Substitutions in a minibinder against RimP

The target is the ribosome maturation factor RimP, from the Terrabacteria group.

Target sequence: MNLQKMREKLTPILKRHDLEIYSIKTKKEFGEKIVEILIDTETMDINTLEKIHLEYVNLLTDDDLDPDYFLELSSVGLERPLKSREDLLKVIGKYIYLETNKYQGNGYIISFENDIIKLEINDKGRIRKIDINYDEARNMRTSVKV

Starting design, a 91-residue minibinder: DLSSRLRRYVKILSDGDWIRVDVEGNSYSVILRSLKPGLKRRRKFPNLTKEEAIKKLREMRDNLSLPDIREEFQEAVDELIEIVKEVEDER

This is the structural model for those sequences.
Amino acid sequence: MNLQKMREKLTPILKRHDLEIYSIKTKKEFGEKIVEILIDTETMDINTLEKIHLEYVNLLTDDDLDPDYFLELSSVGLERPLKSREDLLKVIGKYIYLETNKYQGNGYIISFENDIIKLEINDKGRIRKIDINYDEARNMRTSVKV
Amino acid sequence: DLSSRLRRYVKILSDGDWIRVDVEGNSYSVILRSLKPGLKRRRKFPNLTKEEAIKKLREMRDNLSLPDIREEFQEAVDELIEIVKEVEDER
């Protein structure tokens, strides 16, 4: 199995879609052997991923990818966990994802003062700002707006 | 958060293909495993909200150009959508 050759064969395919490889590595899940390929993008529609996958498979040989391995194509997303107040302070002005009992979605973090996150959201086509107490926010991570 | 755990919901098809939804905290992944055409493949859509995971599952159900799309697959996807709707949000 030749991961470098696999990288070389995938790179031009992804470049035609303005995409890049984030990583190629092996992993094992519940007895299955997998070559995991992460594409450096937040999201990808199902048809684009399938087109890339099929074109790529047509270039691969058994010397490139051992037939015992599953080939997994996935996006990495640009989502880094925001697990602390310090993390939030570093991303003021950035696009983030978070959840509360009242709101689950994305927005631009405008400010973080006195444990209040001010988030600019698109509420059914209307841009507005909401205030979120830090202690009510869950599953916070950076996001990329496309 | 120490309460975050990986939850997995799987529908296995009669030919060995499957669809899986993984939930860790409130982050969802939708994974398809295909054994056809003779190459072992997995297509993964990670870092989704609950609503995005449901939307991705509907895209798969309605996309007739995907390999291995068939009535059994569509039924399995529909069952997974109902399971995902009932997943308990993590506190």
């Amino acid at each position: 199995m030749n991961l470098q050759k696999m990288r070389e064969k995938l790179t031009p395919i992804l470049k035609r879609h303005d995409l890049e490889i984030y990583s190629i590595k092996t992993k094992k899940e519940f007895g299955e052997k997998i070559v995991e390929i992460l594409i450096d993008t937040e999201t990808m529609d199902i048809n684009t991923l399938e087109k890339i996958h099929l074109e790529y498979v047509n270039l691969l040989t058994d010397d490139d990818l051992d037939p015992d391995y599953f080939l997994e194509l996935s996006s990495v997303g640009l989502e880094r966990p925001l697990k602390s107040r310090e993390d939030l302070l570093k991303v003021i002005g950035k696009y983030i994802y978070l959840e509360t009992n009242k709101y689950q979605g994305n927005g631009y973090i405008i400010s973080f003062e006195n444990d209040i996150i001010k988030l600019e959201i698109n509420d059914k086509g209307r841009i507005r700002k909401i205030d979120i107490n830090y202690d009510e926010a869950r599953n916070m991570r950076t996001s990329v707006k496309v | 958060d120490l309460s975050s755990r990986l939850r997995r919901y799987v529908k296995i098809l009669s030919d060995g293909d499957w669809i899986r939804v993984d939930v860790e905290g409130n982050s969802y992944s939708v994974i398809l495993r295909s054994l056809k055409p003779g190459l072992k493949r997995r297509r993964k859509f990670p870092n989704l909200t609950k609503e995005e995971a449901i939307k991705k599952l509907r895209e798969m159900r309605d996309n007739l150009s995907l390999p291995d799309i068939r009535e059994e697959f569509q039924e399995a996807v529909d069952e997974l959508i109902e399971i995902v709707k009932e997943v308990e949000d993590e506190r």

The binder's fourth strand pairs with the target strand carrying Leu71 and Leu73. Binder arginines form salt bridges with target Glu29, Glu32, Glu50 and Glu72, while Phe45 and Met60 rest against target Ile46 on a neighboring helix.

Every structure and outcome here is predicted, and nothing comes from binding measurements. Each step is compared with the working design, the best so far.

Step 1. What does N26Q/S65A do? Result: predicted binding is sharply reduced. Neither binder loop residue has a steady target contact beforehand, yet the variant cannot be placed reliably. The contacts offer no explanation.

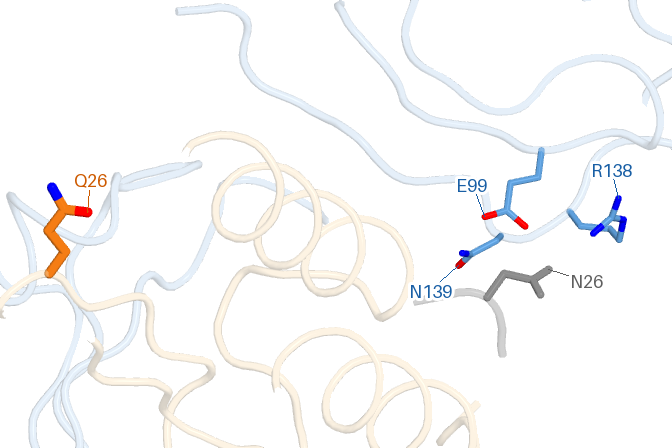
N26Q overlaid on the earlier pose near target Glu99, Arg138 and Asn139, with the old side chain gray, the new one orange and target residues blue. These views use one predicted model apiece and draw its polar contacts as dashes; some don't hold up in repeat predictions, and the text doesn't count them.

Step 2. How does L35M/K56G fare? Result: predicted binding is greatly reduced. Met35 keeps leucine's contact with target Phe70, but Gly56 loses lysine's hydrogen bond to the backbone of target Met44 and only grazes target Ile46. Glycine may also loosen the binder's first helix.

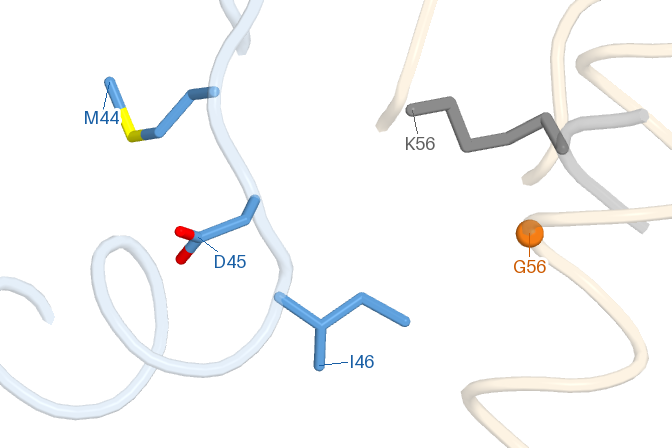
K56G with target Met44, Asp45 and Ile46.

Step 3. What about R42Y/N47S? Result: a large reduction in predicted binding. Binder Arg42 normally bridges to target Glu29, Glu32 and Glu72, and Asn47 bonds to the backbone of target Val76. No dependable pose emerges for the variant; a rigid tyrosine may fit poorly where flexible arginine lies.

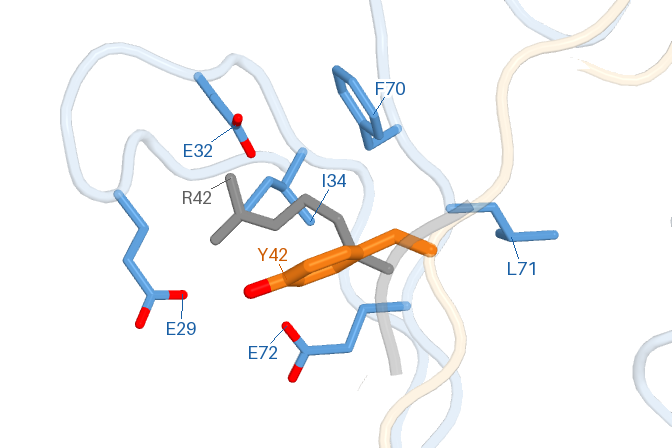
R42Y with target Glu29, Glu32, Ile34, Phe70, Leu71 and Glu72.

Step 4. What follows from F45L/S65R? Result: predicted binding is heavily reduced, and the pose becomes uncertain. Binder Phe45 covers target Ile46 and Leu49, which a smaller leucine might do less well, though the new loop arginine could also be responsible.

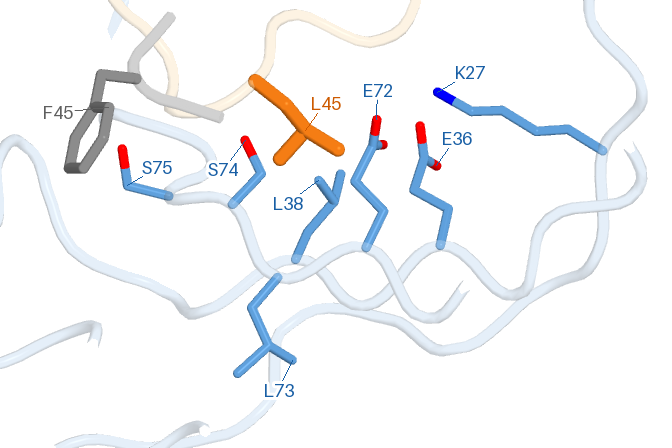
F45L overlaid on the earlier pose near target Glu72, Leu73 and Ser74.

Step 5. How does N26Q/L48I compare? Result: again, predicted binding is greatly reduced, with no reliable placement. Neither original loop residue steadily touches the target. N26Q recurs from step 1, making it a suspect, but it is never tested alone.

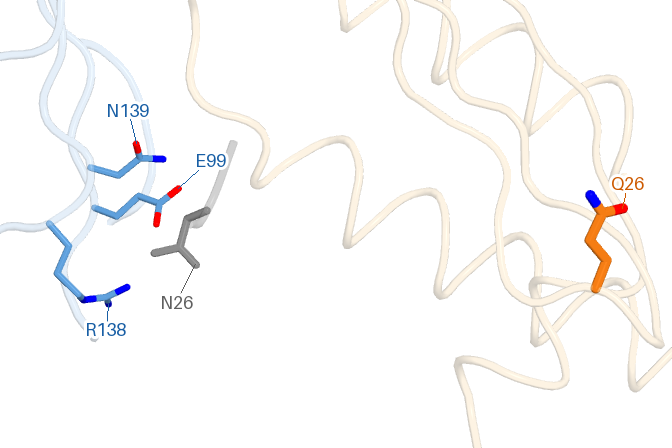
N26Q overlaid on the earlier pose beside target Glu99, Arg138 and Asn139.

Step 6. What happens with R41I/N47G? Result: predicted binding is improved. Ile41 gives up arginine's salt bridge with target Glu50 but stays against target His53. Gly47 loses the bond to target Val76 and just brushes target Leu78. These losses do not explain the gain, although isoleucine's preference for strands may help. Both substitutions enter the working design.

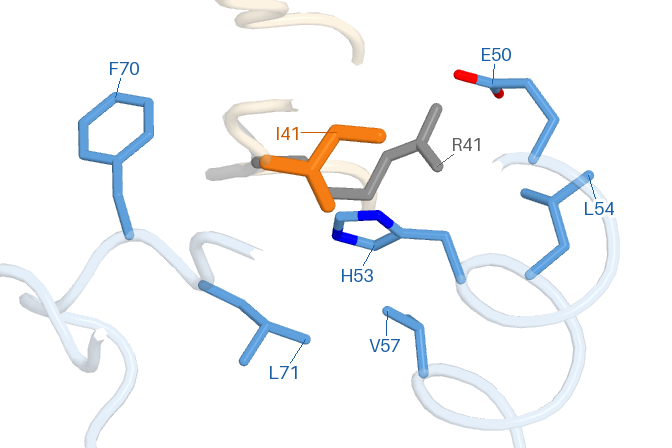
R41I with target Glu50, His53, Leu54 and Val57.

Step 7. Does R43M/K44R change anything? Result: the pair gives improved predicted binding. Met43 trades a salt bridge with target Glu50 for broader contact across target Ile46, Leu49, Glu50 and His53, while Arg44 keeps lysine's contacts. Binder Ser65 gains hydrogen bonds to target Glu50, and Arg42 bonds to target His53. A flexible, nonpolar side chain plausibly seats this helix better. Both substitutions are carried forward.

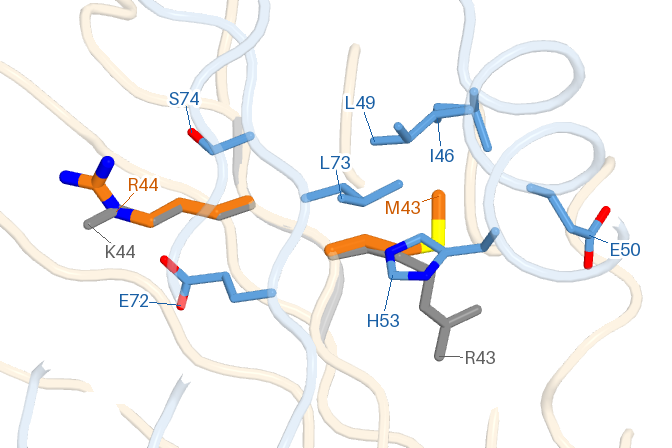
R43M/K44R with target Ile46, Leu49, Glu50, His53, Glu72, Leu73 and Ser74.

Step 8. What comes of K40F/F45R? Result: predicted binding is sharply reduced, leaving no trustworthy pose. Phenylalanine cannot make Lys40's side-chain hydrogen bond to the backbone of target Pro67. Arginine probably suits the nonpolar target Met44, Ile46 and Leu49 less well than Phe45 does.

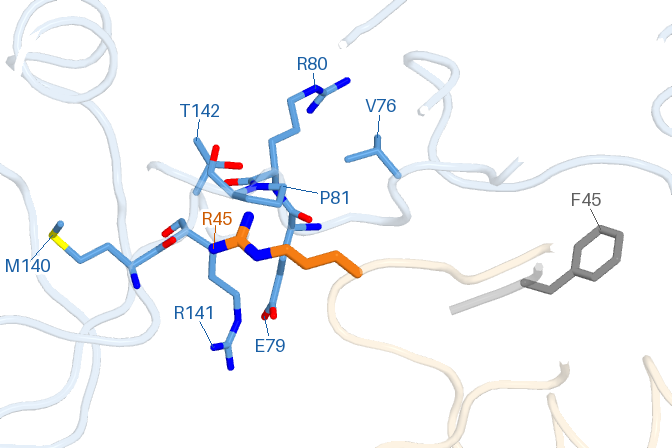
F45R overlaid on the earlier pose near target Val76, Glu79 and Arg80.

Step 9. And S65T/L66I? Result: predicted binding is essentially unchanged. Thr65 retains a hydroxyl and the hydrogen bonds to target Glu50. Ile66 also holds that glutamate, though it loses leucine's contact with target Leu54. The working design stays as it is.

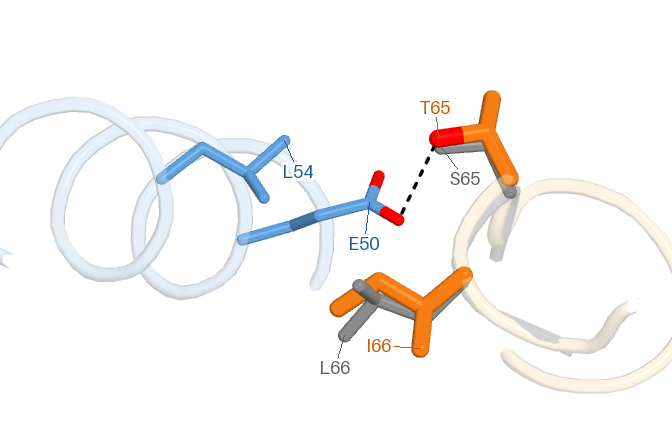
S65T/L66I with target Glu50 and Leu54.

Step 10. What is the effect of K40R/L66I? Result: predicted binding stays about the same. Arg40, long and basic like lysine, preserves the bond to target Pro67 and adds contact with target Tyr69. Ile66 behaves as before, and neither is adopted.

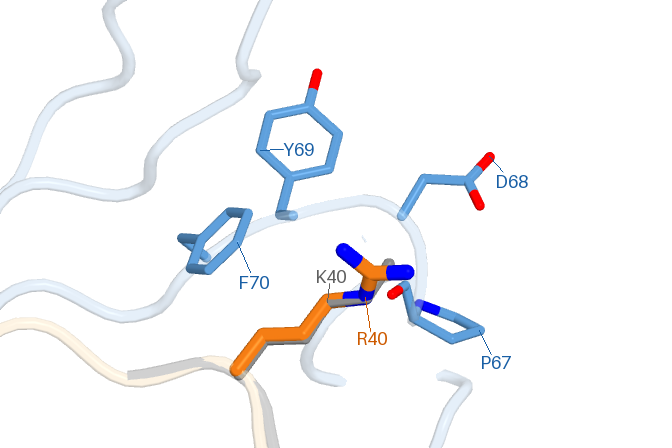
K40R with target Pro67, Asp68, Tyr69 and Phe70.

Step 11. Where does D68A/D89E lead? Result: no real change in predicted binding. These binder loop positions lack steady target contacts before and after, and the pair is set aside.

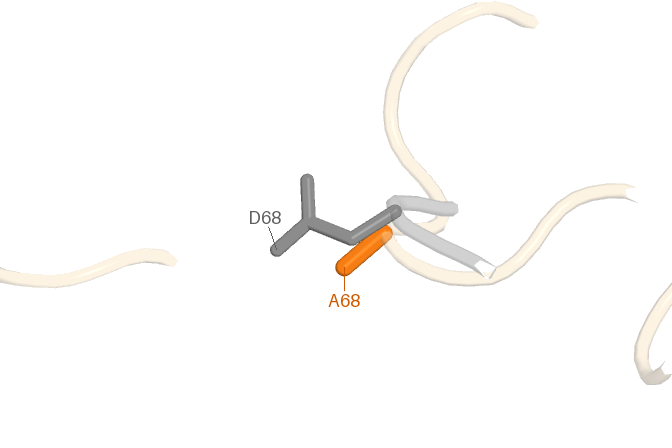
D68A, with no target residue close enough to draw.

Step 12. How does K40N/L66D perform? Result: predicted binding is strongly reduced. Asn40 keeps lysine's contacts, but Asp66 loses hold of target Glu50 and Leu54, and binder Leu64 and Ser65 also lose contacts with that glutamate. Repulsion between aspartate and glutamate is a plausible cause.

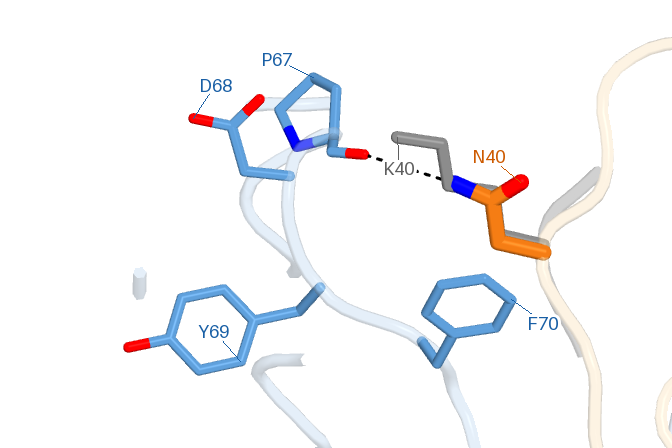
K40N with target Pro67, Asp68, Tyr69 and Phe70.

Step 13. What does R42Q/P46R bring? Result: a steep reduction in predicted binding. Gln42 replaces the salt bridges to target Glu29 and Glu72 with hydrogen bonds and leaves target Ile34 and Phe70. Binder Arg46 gives up proline's contact with target Ser75 and bridges to target Glu72, but sits near the target's positive Lys27. New salt bridges from binder Arg44 apparently cannot compensate.

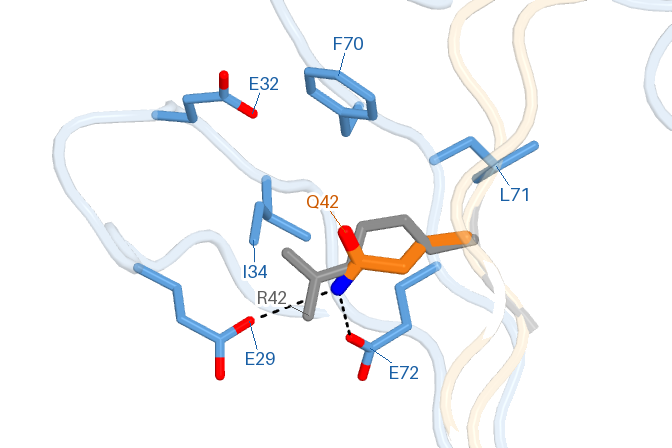
R42Q with target Glu29, Glu32, Ile34, Phe70, Leu71 and Glu72.

Step 14. What about K40P/L66Y? Result: predicted binding is much reduced. Pro40 keeps a backbone bond with target Leu71 but loses the link to target Pro67. Tyr66, perhaps too bulky, has no lasting contact where leucine met target Glu50 and Leu54. Either substitution could be responsible.

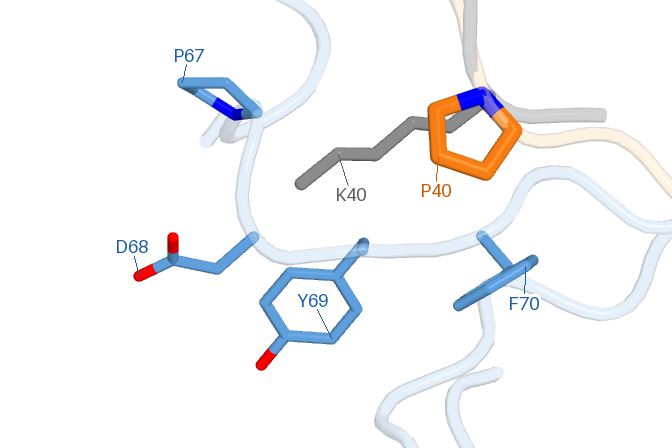
K40P with target Pro67, Asp68, Tyr69 and Phe70.

Step 15. How does S4G/L64V turn out? Result: predicted binding is roughly unchanged. Binder position 4 makes no steady contact either way. The shorter Val64 lets go of target Glu50 but still reaches target Ile46. Neither is retained.

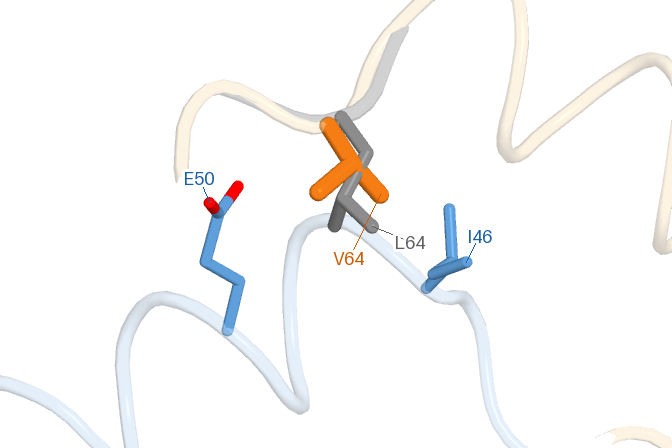
L64V with target Ile46 and Glu50.

Step 16. What happens under K40A/R44A? Result: predicted binding is reduced by a wide margin. The alanines preserve strand pairing but lose hydrogen bonds to target Pro67 and Ser74, and binder Leu64 and Ser65 release target Glu50. Backbone pairing alone seems insufficient.

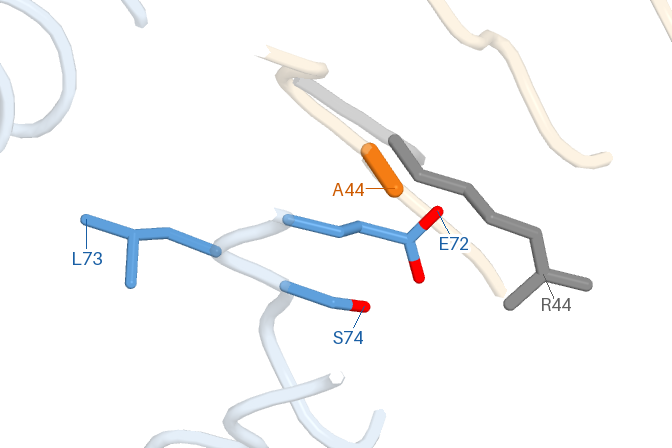
R44A with target Glu72, Leu73 and Ser74.

Step 17. What does R42M/M60I do? Result: predicted binding is effectively unchanged. Met42 forfeits the salt bridges, yet keeps contact with target Ile34, Phe70 and Glu72 and adds target Phe30 and Glu32. Ile60 stays against target Ile46. Set beside step 13, this suggests nonpolar contact can stand in for charge at position 42. The pair is not adopted.

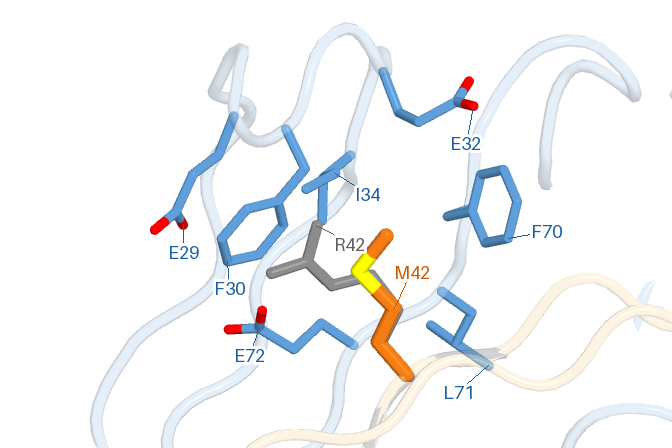
R42M with target Glu29, Phe30, Glu32, Ile34, Phe70 and Glu72.

The best design overall comes from step 7 and carries R41I/R43M/K44R/N47G. Its predicted binding is greatly improved over the start, and its interface is modelled with confidence.

Final sequence: DLSSRLRRYVKILSDGDWIRVDVEGNSYSVILRSLKPGLKIRMRFPGLTKEEAIKKLREMRDNLSLPDIREEFQEAVDELIEIVKEVEDER

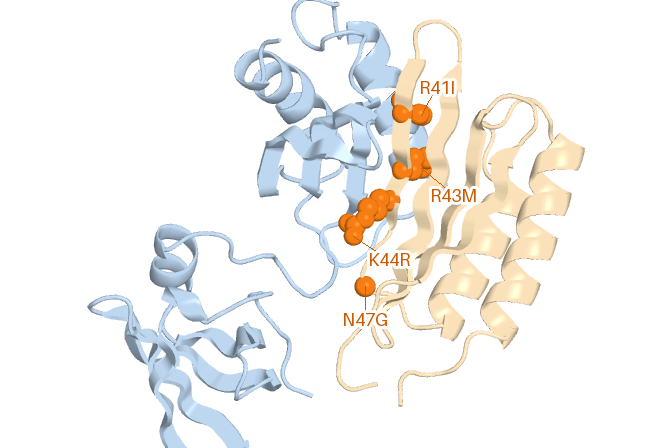
The final complex, with the target pale blue, the binder pale orange and the changed side chains as orange spheres.

What does this target want? Because substitutions come in pairs, preferences at single positions remain inferences. The predictions favor a binder strand paired with target Leu71 and Leu73, with long basic side chains at binder positions 40 and 44, and arginine or methionine at 42 lying over target Ile34 and Phe70.

Facing the target helix, they favor nonpolar side chains: isoleucine at 41, methionine at 43, phenylalanine at 45, and aliphatic residues at 60, 64 and 66. Target Glu50 appears well served by hydrogen bonds from the binder loop, with serine or threonine at 65, and Lys56 reaches the backbone of target Met44.

The predictions argue against aspartate or tyrosine at 66, tyrosine or glutamine at 42, leucine or arginine at 45, arginine at 46, glycine at 56, and trimming 40 and 44 to alanine. N26Q also warrants caution, although binder Asn26 makes no steady contact with the target.